# Reading an Antibody Interface on a Heavy Metal-Associated Domain

The target is a heavy metal-associated domain protein from Bacteroidales.

Target sequence: MKTTTFSVEGMMCGGCAASVEKAALGVQGVQTAFASLDSHSLTVDYTPETASPEAIMEAVRLAGFECKL

Starting antibody, heavy and light variable domains: VH: EVQLVESGAEVKKPGASVKVSCKASGYTFTNHAMHWVRQAPGQRLEWMGWIDTYFGLTKYSQKFQDRVTITRDTSASTAYMELSSLRSEDTAIYYCARPSYYRSRGDVGSWSDYLAYWGQGTLVTVSS VL: QSALTQPASVSGSPGQSITISCTGTSSDDLSDRSVSWFQQHPGKAPKLMLYDDSKRASGVSSRFSGSKSGNTASLTISGLQAEDEADYYCSSSDDDGAFVFGGGTKLTVL

This is the structural model for those sequences.
């Protein structure tokens, strides 16, 4: 189990934060996802053998947000 | 600290357009949405729309969607609301407002959005 | 669009407590949404008093309290003072960041 925090831009409401969390949780191997509007971040716990930071970032970008390590 | 300063009062004729500005300070402009709310004399507050200041994307109230345009200039930390085809019933005070967000600790509940900071208001008078 | 339902006016005497209700509609059901409350004196911008149903904004007197039960939110002002005479609005937001306001309540202090 690994924890990674991503920088996320474009979260402008509570519904946006929920969408970012949902996108990350949709990646196989992701266990938890917590978006913070205050720090413009997403913290993800995942199984590194199944999920990757790259897959998580791509899922968040497809949901319409800018996501970086 | 957080301040929203709007442009001065406007007097317009029916059929004209008005563009109100809202200059933000005391925070990173692209970290929060900007909303516009109006209030006709003696009337309730009416939400008009908001802009995602980072991407420039907008959402409008259905009542105003065909006449309102919300924009921003990130280099000036300024949002704008333009209302076209003005009528006498558009006479109102126009406010910009910035949300704050809250999420209970230890709770998986949804975020609470609320309009924490308001501009001083811009009176737009539409008369013939 | 539809406003949240508030009484048009309430009144009370100095020192009394009053409560202002805010009821959602079918499209703006408050049971799953947080409510904020604003005070507005004549000629002034609205001032945030409460958010997330019951949390006081910075600098707001503990005389102001809020609650929500099902589809109805309430603002209670205890120890009523002359300066509390103002208009009060409730508000909530949807999942797309849009807001709706109540119709407003004029509080008169007699």
């Amino acid at each position: 189990m690994k924890t990674t925090t991503f920088s996320v831009e474009g979260m402008m409401c509570g519904g946006c934060a929920a969408s970012v969390e949902k996108a990350a949780l949709g990646v196989q191997g992701v266990q938890t996802a917590f978006a913070s509007l205050d720090s413009h971040s997403l913290t993800v716990d995942y199984t590194p053998e199944t999920a990757s930071p790259e897959a998580i970032m791509e899922a968040v970008r497809l949901a319409g947000f800018e996501c970086k390590l | 600290e957080v301040q929203l300063v709007e442009s001065g009062a406007e007097v317009k004729k029916p059929g004209a357009s008005v563009k109100v500005s809202c200059k933000a300070s005391g925070y990173t402009f692209t970290n929060h949405a900007m909303h516009w709310v109006r209030q006709a004399p003696g009337q309730r507050l009416e939400w008009m729309g908001w802009i995602d200041t980072y991407f420039g994307l907008t959402k409008y109230s259905q009542k105003f969607q065909d006449r309102v345009t919300i924009t921003r200039d990130t280099s000036a930390s300024t949002a704008y609301m333009e209302l076209s085809s003005l009528r006498s019933e558009d006479t109102a005070i126009y406010y910009c407002a910035r949300p704050s967000y809250y999420r209970s600790r230890g709770d998986v509940g949804s975020w609470s959005d609320y309009l924490a900071y308001w501009g001083q208001g811009t009176l737009v008078t539409v008369s013939s | 669009q539809s406003a949240l339902t508030q009484p048009a006016s309430v009144s009370g005497s100095p020192g009394q407590s009053i409560t202002i209700s805010c009821t959602g509609t079918s499209s703006d059901d408050l049971s799953d949404r947080s409510v904020s409350w604003f005070q507005q004196h004549p000629g002034k911008a609205p001032k945030l008093m409460l958010y997330d149903d019951s949390k006081r904004a910075s600098g707001v007197s503990s005389r102001f309290s809020g609650s929500k039960s099902g589809n109805t939110a309430s603002l209670t002002i205890s120890g009523l003072q002359a300066e509390d005479e103002a208009d009060y609005y409730c508000s909530s937001s949807d999942d797309d960041g849009a807001f709706v306001f109540g119709g407003g309540t004029k509080l008169t202090v007699l």

Every structure and ranking here is computed, a forecast of interface quality that no experiment has tested. Residues are numbered sequentially along each chain shown.

## CDR-H3 and the Trp50 pocket

Round 1. Problem: Heavy-chain Trp111 packs against target Gly14, Ala17, Ser36 and Leu37, while heavy-chain Asp113 packs on Cys13 and hydrogen-bonds to the backbone of Gly14. Can W111Q and D113I, made together, replace them?

Solution: The pair ranks far lower, so the starting antibody remains the working design. The model cannot place this variant reliably, which leaves no contacts to read and no clear reason for the drop.

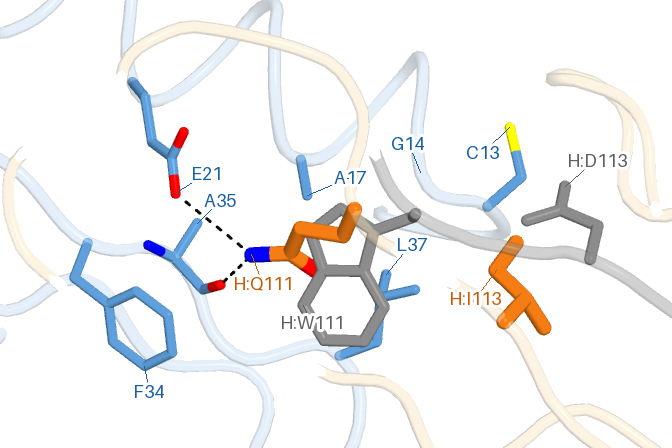
Heavy-chain W111Q and D113I near target Gly14, Ala17 and Leu37, with old side chains in gray, new ones in orange and target residues in blue. Throughout, dashed lines are the polar contacts of just the one model drawn; the description keeps to bonds found in a majority of the models.

Round 2. Problem: Heavy-chain Trp50 packs on target Met12. Heavy-chain Arg103 forms a salt bridge with Glu21 and packs on Phe34. What do W50Y and R103G do?

Solution: This variant ranks lower and is set aside. Neither new residue keeps a steady contact with the target. A likely contributor is that glycine has no side chain to pair with Glu21's negative charge.

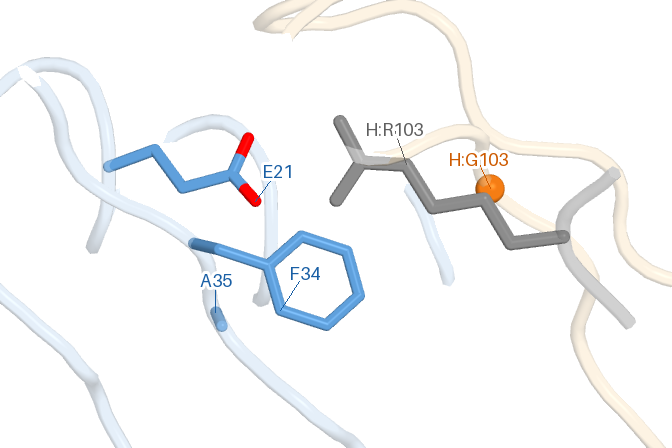
Heavy-chain R103G beside target Glu21, Phe34 and Ala35.

Round 3. Problem: Trp111 and Asp113 change again, this time through W111H and D113V. Do an aromatic ring that is smaller and more polar, and a small hydrophobic side chain, serve in their place?

Solution: The result ranks level with the working design, which stays unchanged. His111 packs on target Ser36 and Leu37 and hydrogen-bonds to Leu37's backbone; Val113 only grazes Leu37. Heavy-chain Tyr54 gains packing on Gly10, and light-chain Asp95 gains a backbone-to-backbone hydrogen bond with Gly15. Heavy-chain Tyr101, however, loses its contacts with Met12 and Cys13. Gains and losses may roughly cancel.

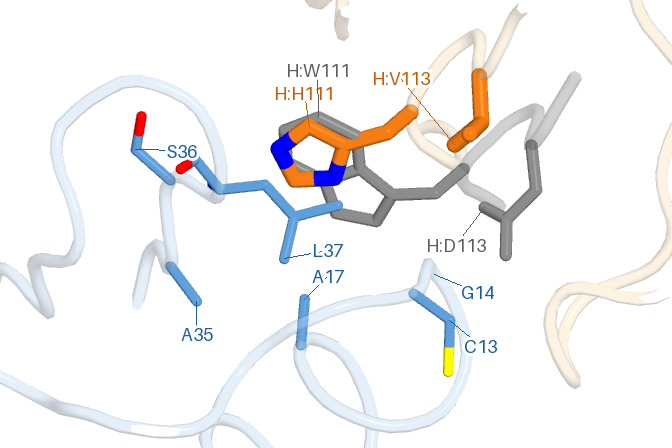
Heavy-chain W111H and D113V near target Cys13, Ser36 and Leu37.

Round 4. Problem: Tyr101 packs on target Met12, Cys13 and Leu37 and hydrogen-bonds to Met12's backbone. Asp113 still holds Cys13 and Gly14. What follows from Y101E and D113G?

Solution: Far lower in the ranking, this pair is dropped. The predicted pose is too uncertain to interpret. One plausible factor is the exchange of an aromatic ring for a charged side chain beside hydrophobic Met12 and Leu37.

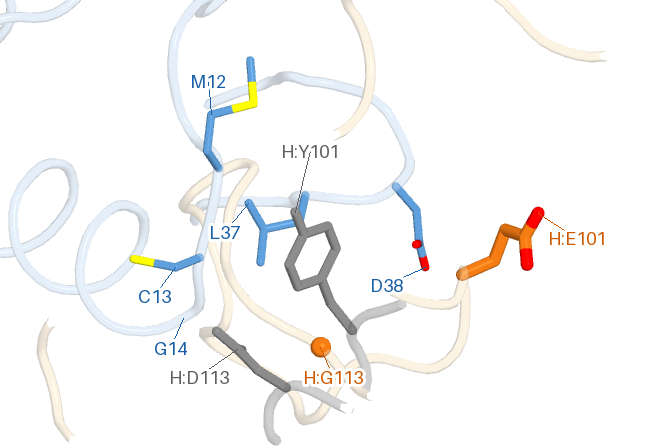
Heavy-chain Y101E and D113G, laid onto the earlier design's pose, near target Met12, Cys13 and Leu37.

Round 5. Problem: Heavy-chain His32 makes only slight contact with target Met12, whereas Asp113 has its packing and hydrogen bond. Do H32F and D113N improve matters?

Solution: The variant ranks lower, and the working design stands. Phe32 lightly touches Met12 and His40, and Asn113 lightly touches Met12. Tyr101 loses Cys13, though light-chain Asp95 gains its backbone bond with Gly15. These contacts do not settle why the ranking falls.

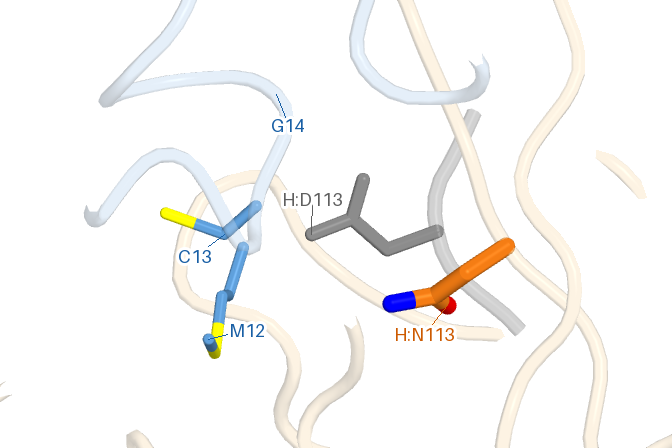
Heavy-chain D113N near target Met12, Cys13 and Gly14.

## CDR-H2, CDR-H1 and the His40 side

Round 6. Problem: Heavy-chain Tyr54 packs on target Glu9 and Glu66 and hydrogen-bonds to Glu66; its neighbor Thr53 only brushes Met12. Can T53V and Y54L do the same work with greasier side chains?

Solution: They rank lower and are not kept. Leu54 packs on His40 instead, while Val53 still only brushes Met12. Heavy-chain Thr30 gains a hydrogen bond from its backbone to His40, and Trp111 reaches Ala18. Leucine cannot replace tyrosine's hydrogen bond to Glu66, which may be part of the cost.

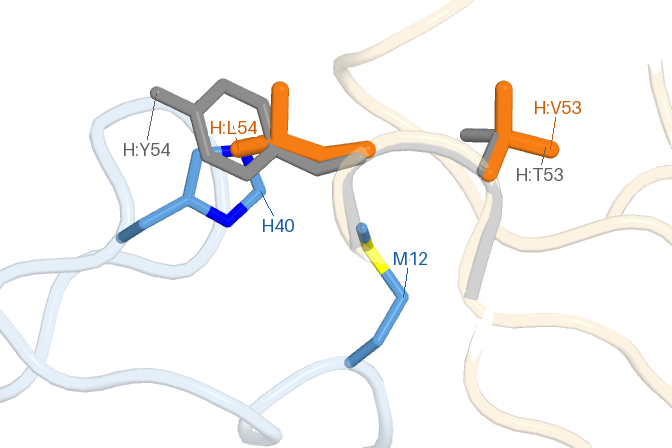
Heavy-chain T53V and Y54L near target Met12 and His40, with the old binder laid onto the new pose.

Round 7. Problem: Heavy-chain Asp52 packs on target Met12, and Asp113 holds Cys13 and Gly14. What happens with D52N, which removes a charge, and D113E, which lengthens an acid?

Solution: This pair ranks higher and becomes the working design. Asn52 keeps Met12 and adds a hydrogen bond to Gly10's backbone, a probable benefit. Glu113 touches Met12 and Cys13 only lightly. Elsewhere, Trp50 gains Cys13, Tyr54 gains Gly10 and Trp111 gains Phe34, while Tyr101 loses Cys13. The two mutations' effects cannot be separated.

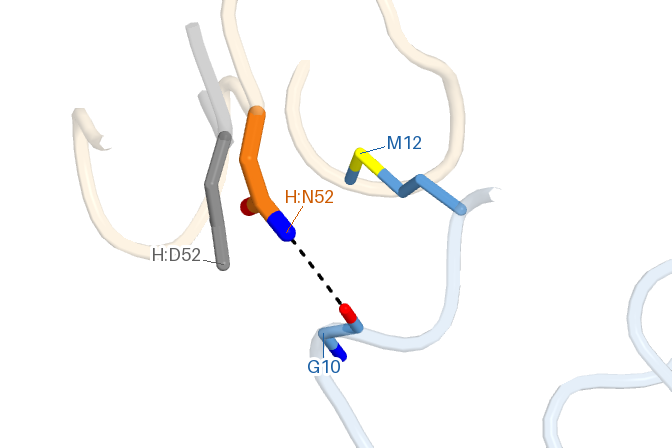
Heavy-chain D52N beside target Gly10 and Met12.

Round 8. Problem: Heavy-chain Asn31 packs on and hydrogen-bonds to target His40. In the updated design, Trp111 packs along Ala17 and Phe34 through Asp38, with a hydrogen bond to Ala35's backbone. What do N31R and W111E change?

Solution: The variant ranks far higher and is carried forward. Arg31 keeps its packing on His40 and forms a salt bridge with Glu9, an attraction of opposite charges that plausibly helps. Glu111 packs on Ala17, Ala35, Ser36 and Leu37 and hydrogen-bonds to Leu37's backbone. Tyr101 gains Asp38; Tyr54 loses its packing on Glu66. Again, neither mutation earns sole credit.

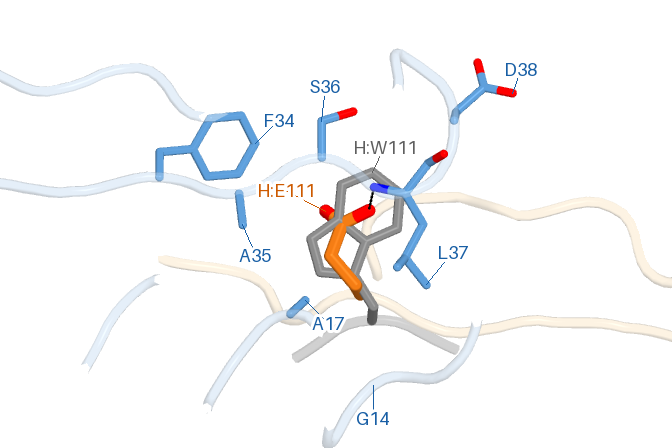
Heavy-chain W111E near target Ala17, Phe34, Ala35 and Leu37.

## Tyr101, Arg103 and the light-chain contact

Round 9. Problem: Tyr101 now packs on target Met12, Leu37 and Asp38, with its hydrogen bond to Met12's backbone. Heavy-chain Ser112 lightly touches Leu37. Can Y101V and S112A stand in?

Solution: The pair ranks far lower and goes no further. Val101 retains only Leu37, and Ala112 has no steady contact. Arg103 gains a hydrogen bond to Ala35's backbone, but Glu111 loses Ala17. Valine's smaller, nonaromatic side chain probably covers too little here.

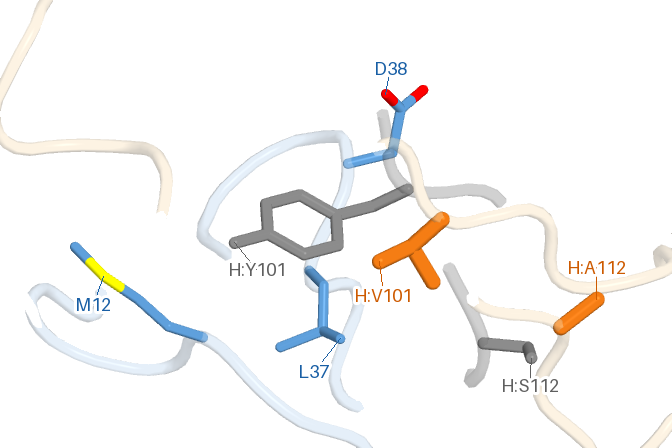
Heavy-chain Y101V and S112A near target Met12, Leu37 and Asp38.

Round 10. Problem: Arg103 packs on target Phe34, and light-chain Asp95 shares a backbone-to-backbone hydrogen bond with Gly15. Are heavy-chain R103F and light-chain D95G tolerated?

Solution: Although much of the local contact survives, the variant ranks far lower and is rejected. Phe103 still packs on Phe34, and Gly95 bonds through its backbone to both Gly14 and Gly15. Glu113 gains Cys13, while Tyr101 loses Asp38. The listed contacts do not explain so large a fall.

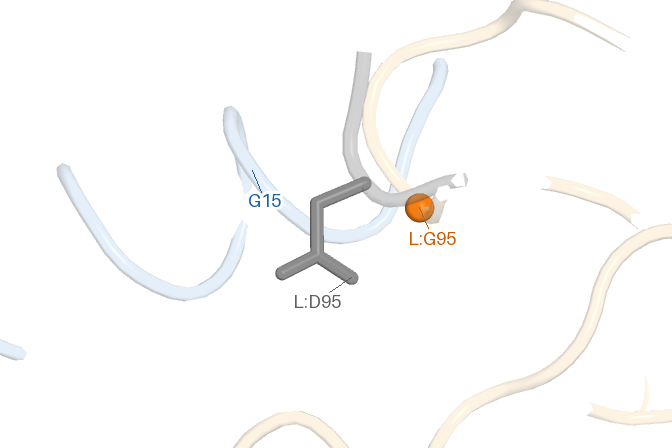
Light-chain D95G beside target Gly15.

## The Glu9 and His40 contacts

Round 11. Problem: Arg31 forms its salt bridge with target Glu9 and packs on His40. Tyr54 packs on Glu9 and Gly10 and hydrogen-bonds to Glu66. Can R31Y and Y54S cover this ground?

Solution: Far lower again, and the working design is unchanged. Tyr31 packs on His40 and hydrogen-bonds to it through its own backbone, but the salt bridge is gone. Ser54 only skims Glu9, Gly10 and Met12. Arg103 gains Ala35's backbone and Glu111 loses Ala17. Losing the positive charge opposite Glu9 is a reasonable suspect.

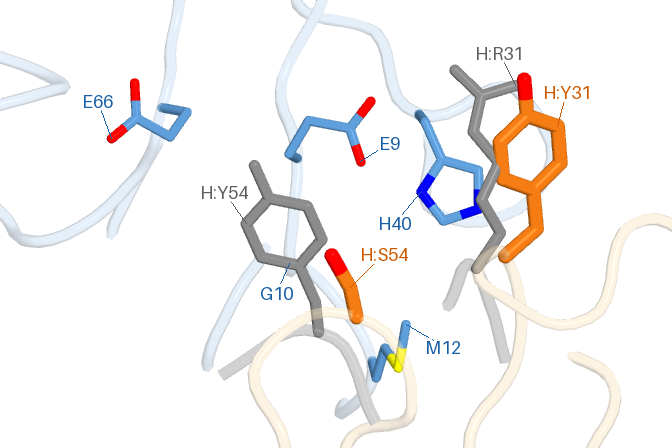
Heavy-chain R31Y and Y54S near target Glu9, Gly10, His40 and Glu66.

Round 12. Problem: Arg31 is tested again alongside Glu111, which packs on target Ala17, Ala35, Ser36 and Leu37 and bonds to Leu37's backbone. What do R31G and E111Y bring?

Solution: They rank far lower and are discarded. Gly31 merely grazes Met12 and His40. Tyr111 looks well engaged, packing on Gly14, Ala17 and Leu37 and hydrogen-bonding to the backbones of Ala35 and Leu37. The missing charge partner for Glu9 may therefore matter, though the pairing leaves this unproven.

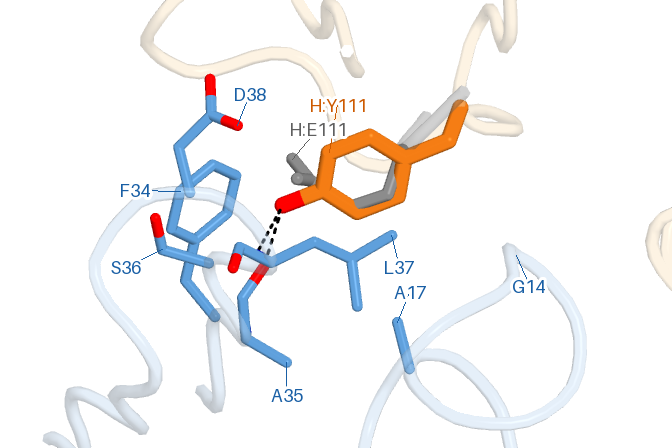
Heavy-chain E111Y near target Gly14, Ala17, Ala35 and Leu37.

Round 13. Problem: With Arg31 on target Glu9 and His40, and Trp50 packing on Met12 and Cys13, how do R31Y and W50S fare?

Solution: This variant, too, ranks far lower and is left behind. Tyr31 packs on His40 without the salt bridge, and Ser50 has no steady contact. Tyr101 loses both its Met12 contacts, Glu111 loses Ala17, and Glu113 gains Cys13. Serine is probably too small to replace tryptophan's broad surface.

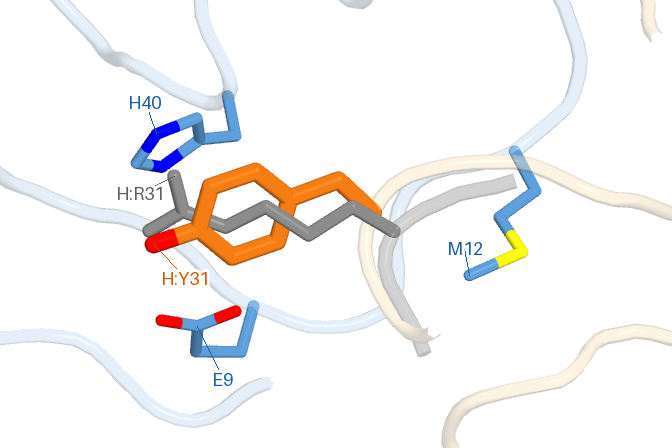
Heavy-chain R31Y near target Glu9, Met12 and His40.

## The Gly10 loop and its surroundings

Round 14. Problem: Asn52 packs on target Met12 and hydrogen-bonds to Gly10's backbone; light-chain Asp95 keeps its backbone bond with Gly15. Can heavy-chain N52Y and light-chain D95N replace them?

Solution: The ranking drops far below the working design, which stays. No trustworthy pose emerges, so contacts offer no explanation. Tyrosine's much greater bulk at position 52 is one possible problem.

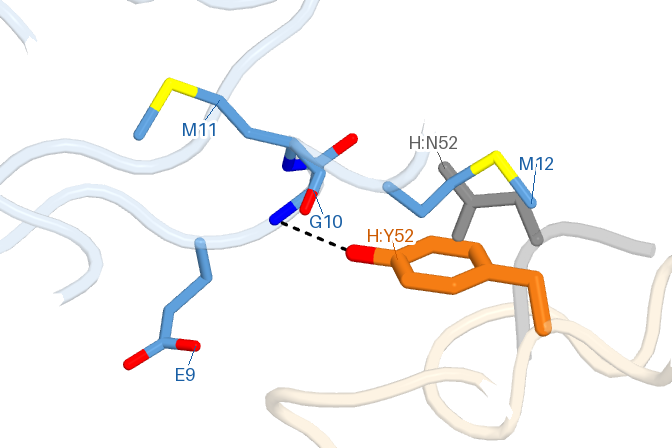
Heavy-chain N52Y near target Glu9, Gly10 and Met12.

Round 15. Problem: Tyr54 contacts target Glu9, Gly10 and Glu66, and heavy-chain Phe55 packs on Gly10 and Phe65. What is the effect of Y54L and F55D?

Solution: Ranking far lower, the pair is not adopted. Leu54 keeps only Glu9, and Asp55 finds no steady contact. Arg31 gains packing on Glu9, and Arg103 gains a hydrogen bond to Ala35's backbone. A charged aspartate is likely a poor substitute for an aromatic ring beside Phe65.

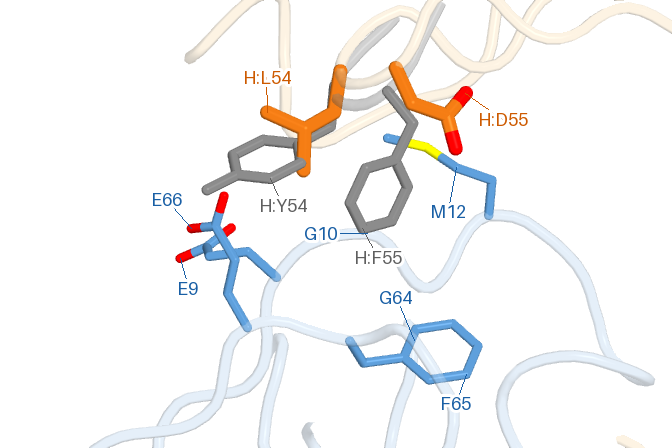
Heavy-chain Y54L and F55D near target Glu9, Gly10, Phe65 and Glu66.

Round 16. Problem: Heavy-chain Ala33 packs on target Met12, close to where Tyr101 packs on Met12, Leu37 and Asp38. Do A33W and Y101I suit this area?

Solution: They rank far lower, and the working design holds. The model gives no dependable pose. Isoleucine lacks tyrosine's ring and hydrogen-bonding group, a likely handicap, but the effect of Trp33 cannot be isolated.

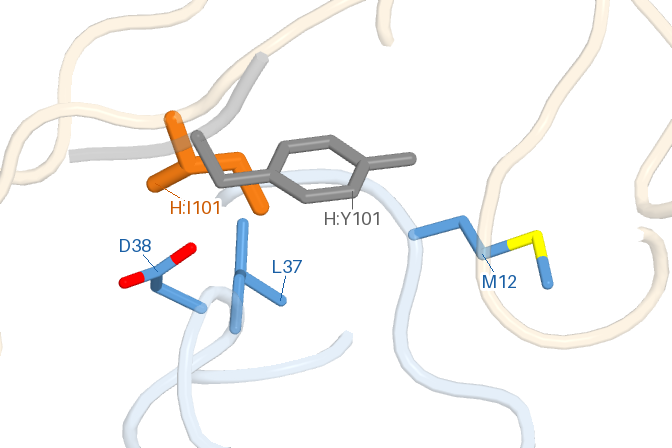
Heavy-chain Y101I, laid onto the earlier design's pose, near target Met12, Leu37 and Asp38.

Round 17. Problem: Asn52 has its bond to target Gly10's backbone, and light-chain Asp95 its backbone bond to Gly15. What do heavy-chain N52D and light-chain D95S do?

Solution: The variant ranks far lower and is not carried forward. Asp52 keeps Met12 but loses the Gly10 bond, a plausible part of the cost; Ser95 retains the Gly15 bond. Tyr54 trades Gly10 for Glu66, Tyr101 trades Asp38 for Cys13, Arg103 gains Ala35's backbone, and Glu111 loses Ser36.

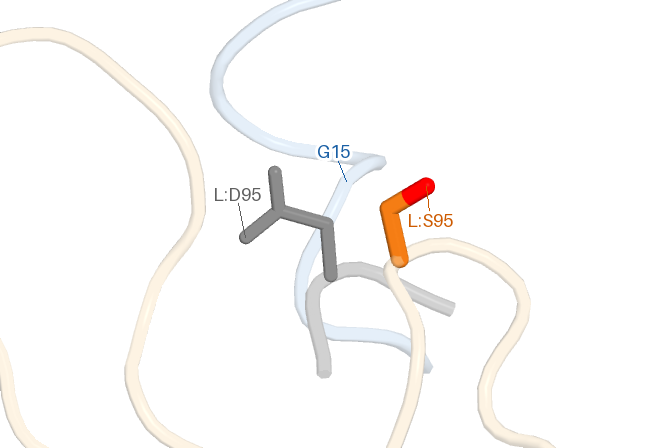
Light-chain D95S beside target Gly15.

The best design overall is therefore the one from round 8, carrying N31R, D52N, W111E and D113E in the heavy chain. It ranks far higher than the starting antibody.

Final antibody, heavy and light variable domains: VH: EVQLVESGAEVKKPGASVKVSCKASGYTFTRHAMHWVRQAPGQRLEWMGWINTYFGLTKYSQKFQDRVTITRDTSASTAYMELSSLRSEDTAIYYCARPSYYRSRGDVGSESEYLAYWGQGTLVTVSS VL: QSALTQPASVSGSPGQSITISCTGTSSDDLSDRSVSWFQQHPGKAPKLMLYDDSKRASGVSSRFSGSKSGNTASLTISGLQAEDEADYYCSSSDDDGAFVFGGGTKLTVL

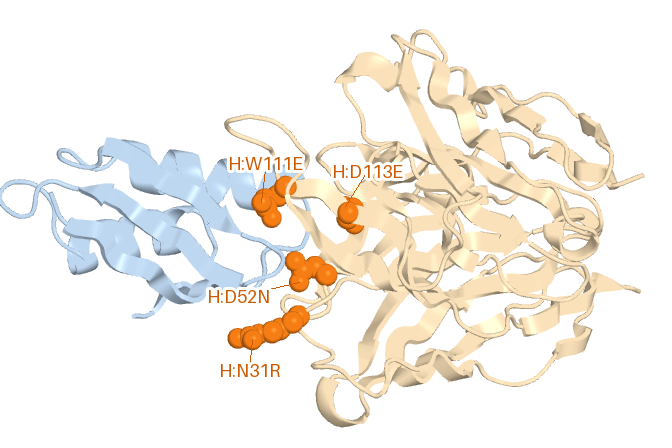
The whole final complex, with the target in pale blue, the binder in pale orange and the changed side chains as orange spheres.

## What this target wants from a binder

The predictions favor a heavy chain that combines aromatic packing with well-placed polar groups. Every round changes two residues, so these lessons remain tentative.

Around target Met12, they favor keeping Tyr101 and Trp50: glutamate, valine and isoleucine at 101, and tyrosine and serine at 50, all appear in lower-ranked variants. Small Ala33 also belongs to this patch, and its one replacement, tryptophan, came with a change at 101.

Near Glu9 and His40, a positive Arg31 looks best; tyrosine and glycine lose the salt bridge. Asn52 suits Gly10's backbone better than aspartate or tyrosine appears to. Tyr54 and Phe55 favor aromatic side chains, with leucine or serine at 54 and aspartate at 55 best avoided.

Arg103 is worth keeping beside Phe34, since glycine and phenylalanine both accompany lower rankings. Position 111 resists a simple rule: glutamate belongs to the best design, histidine held level, and glutamine and tyrosine appeared in far weaker variants. Glu113 makes only light contact, so its own value is unclear. Light-chain Asp95 is also safest left alone, although its recorded bond runs through the backbone and its side chain's role is unresolved.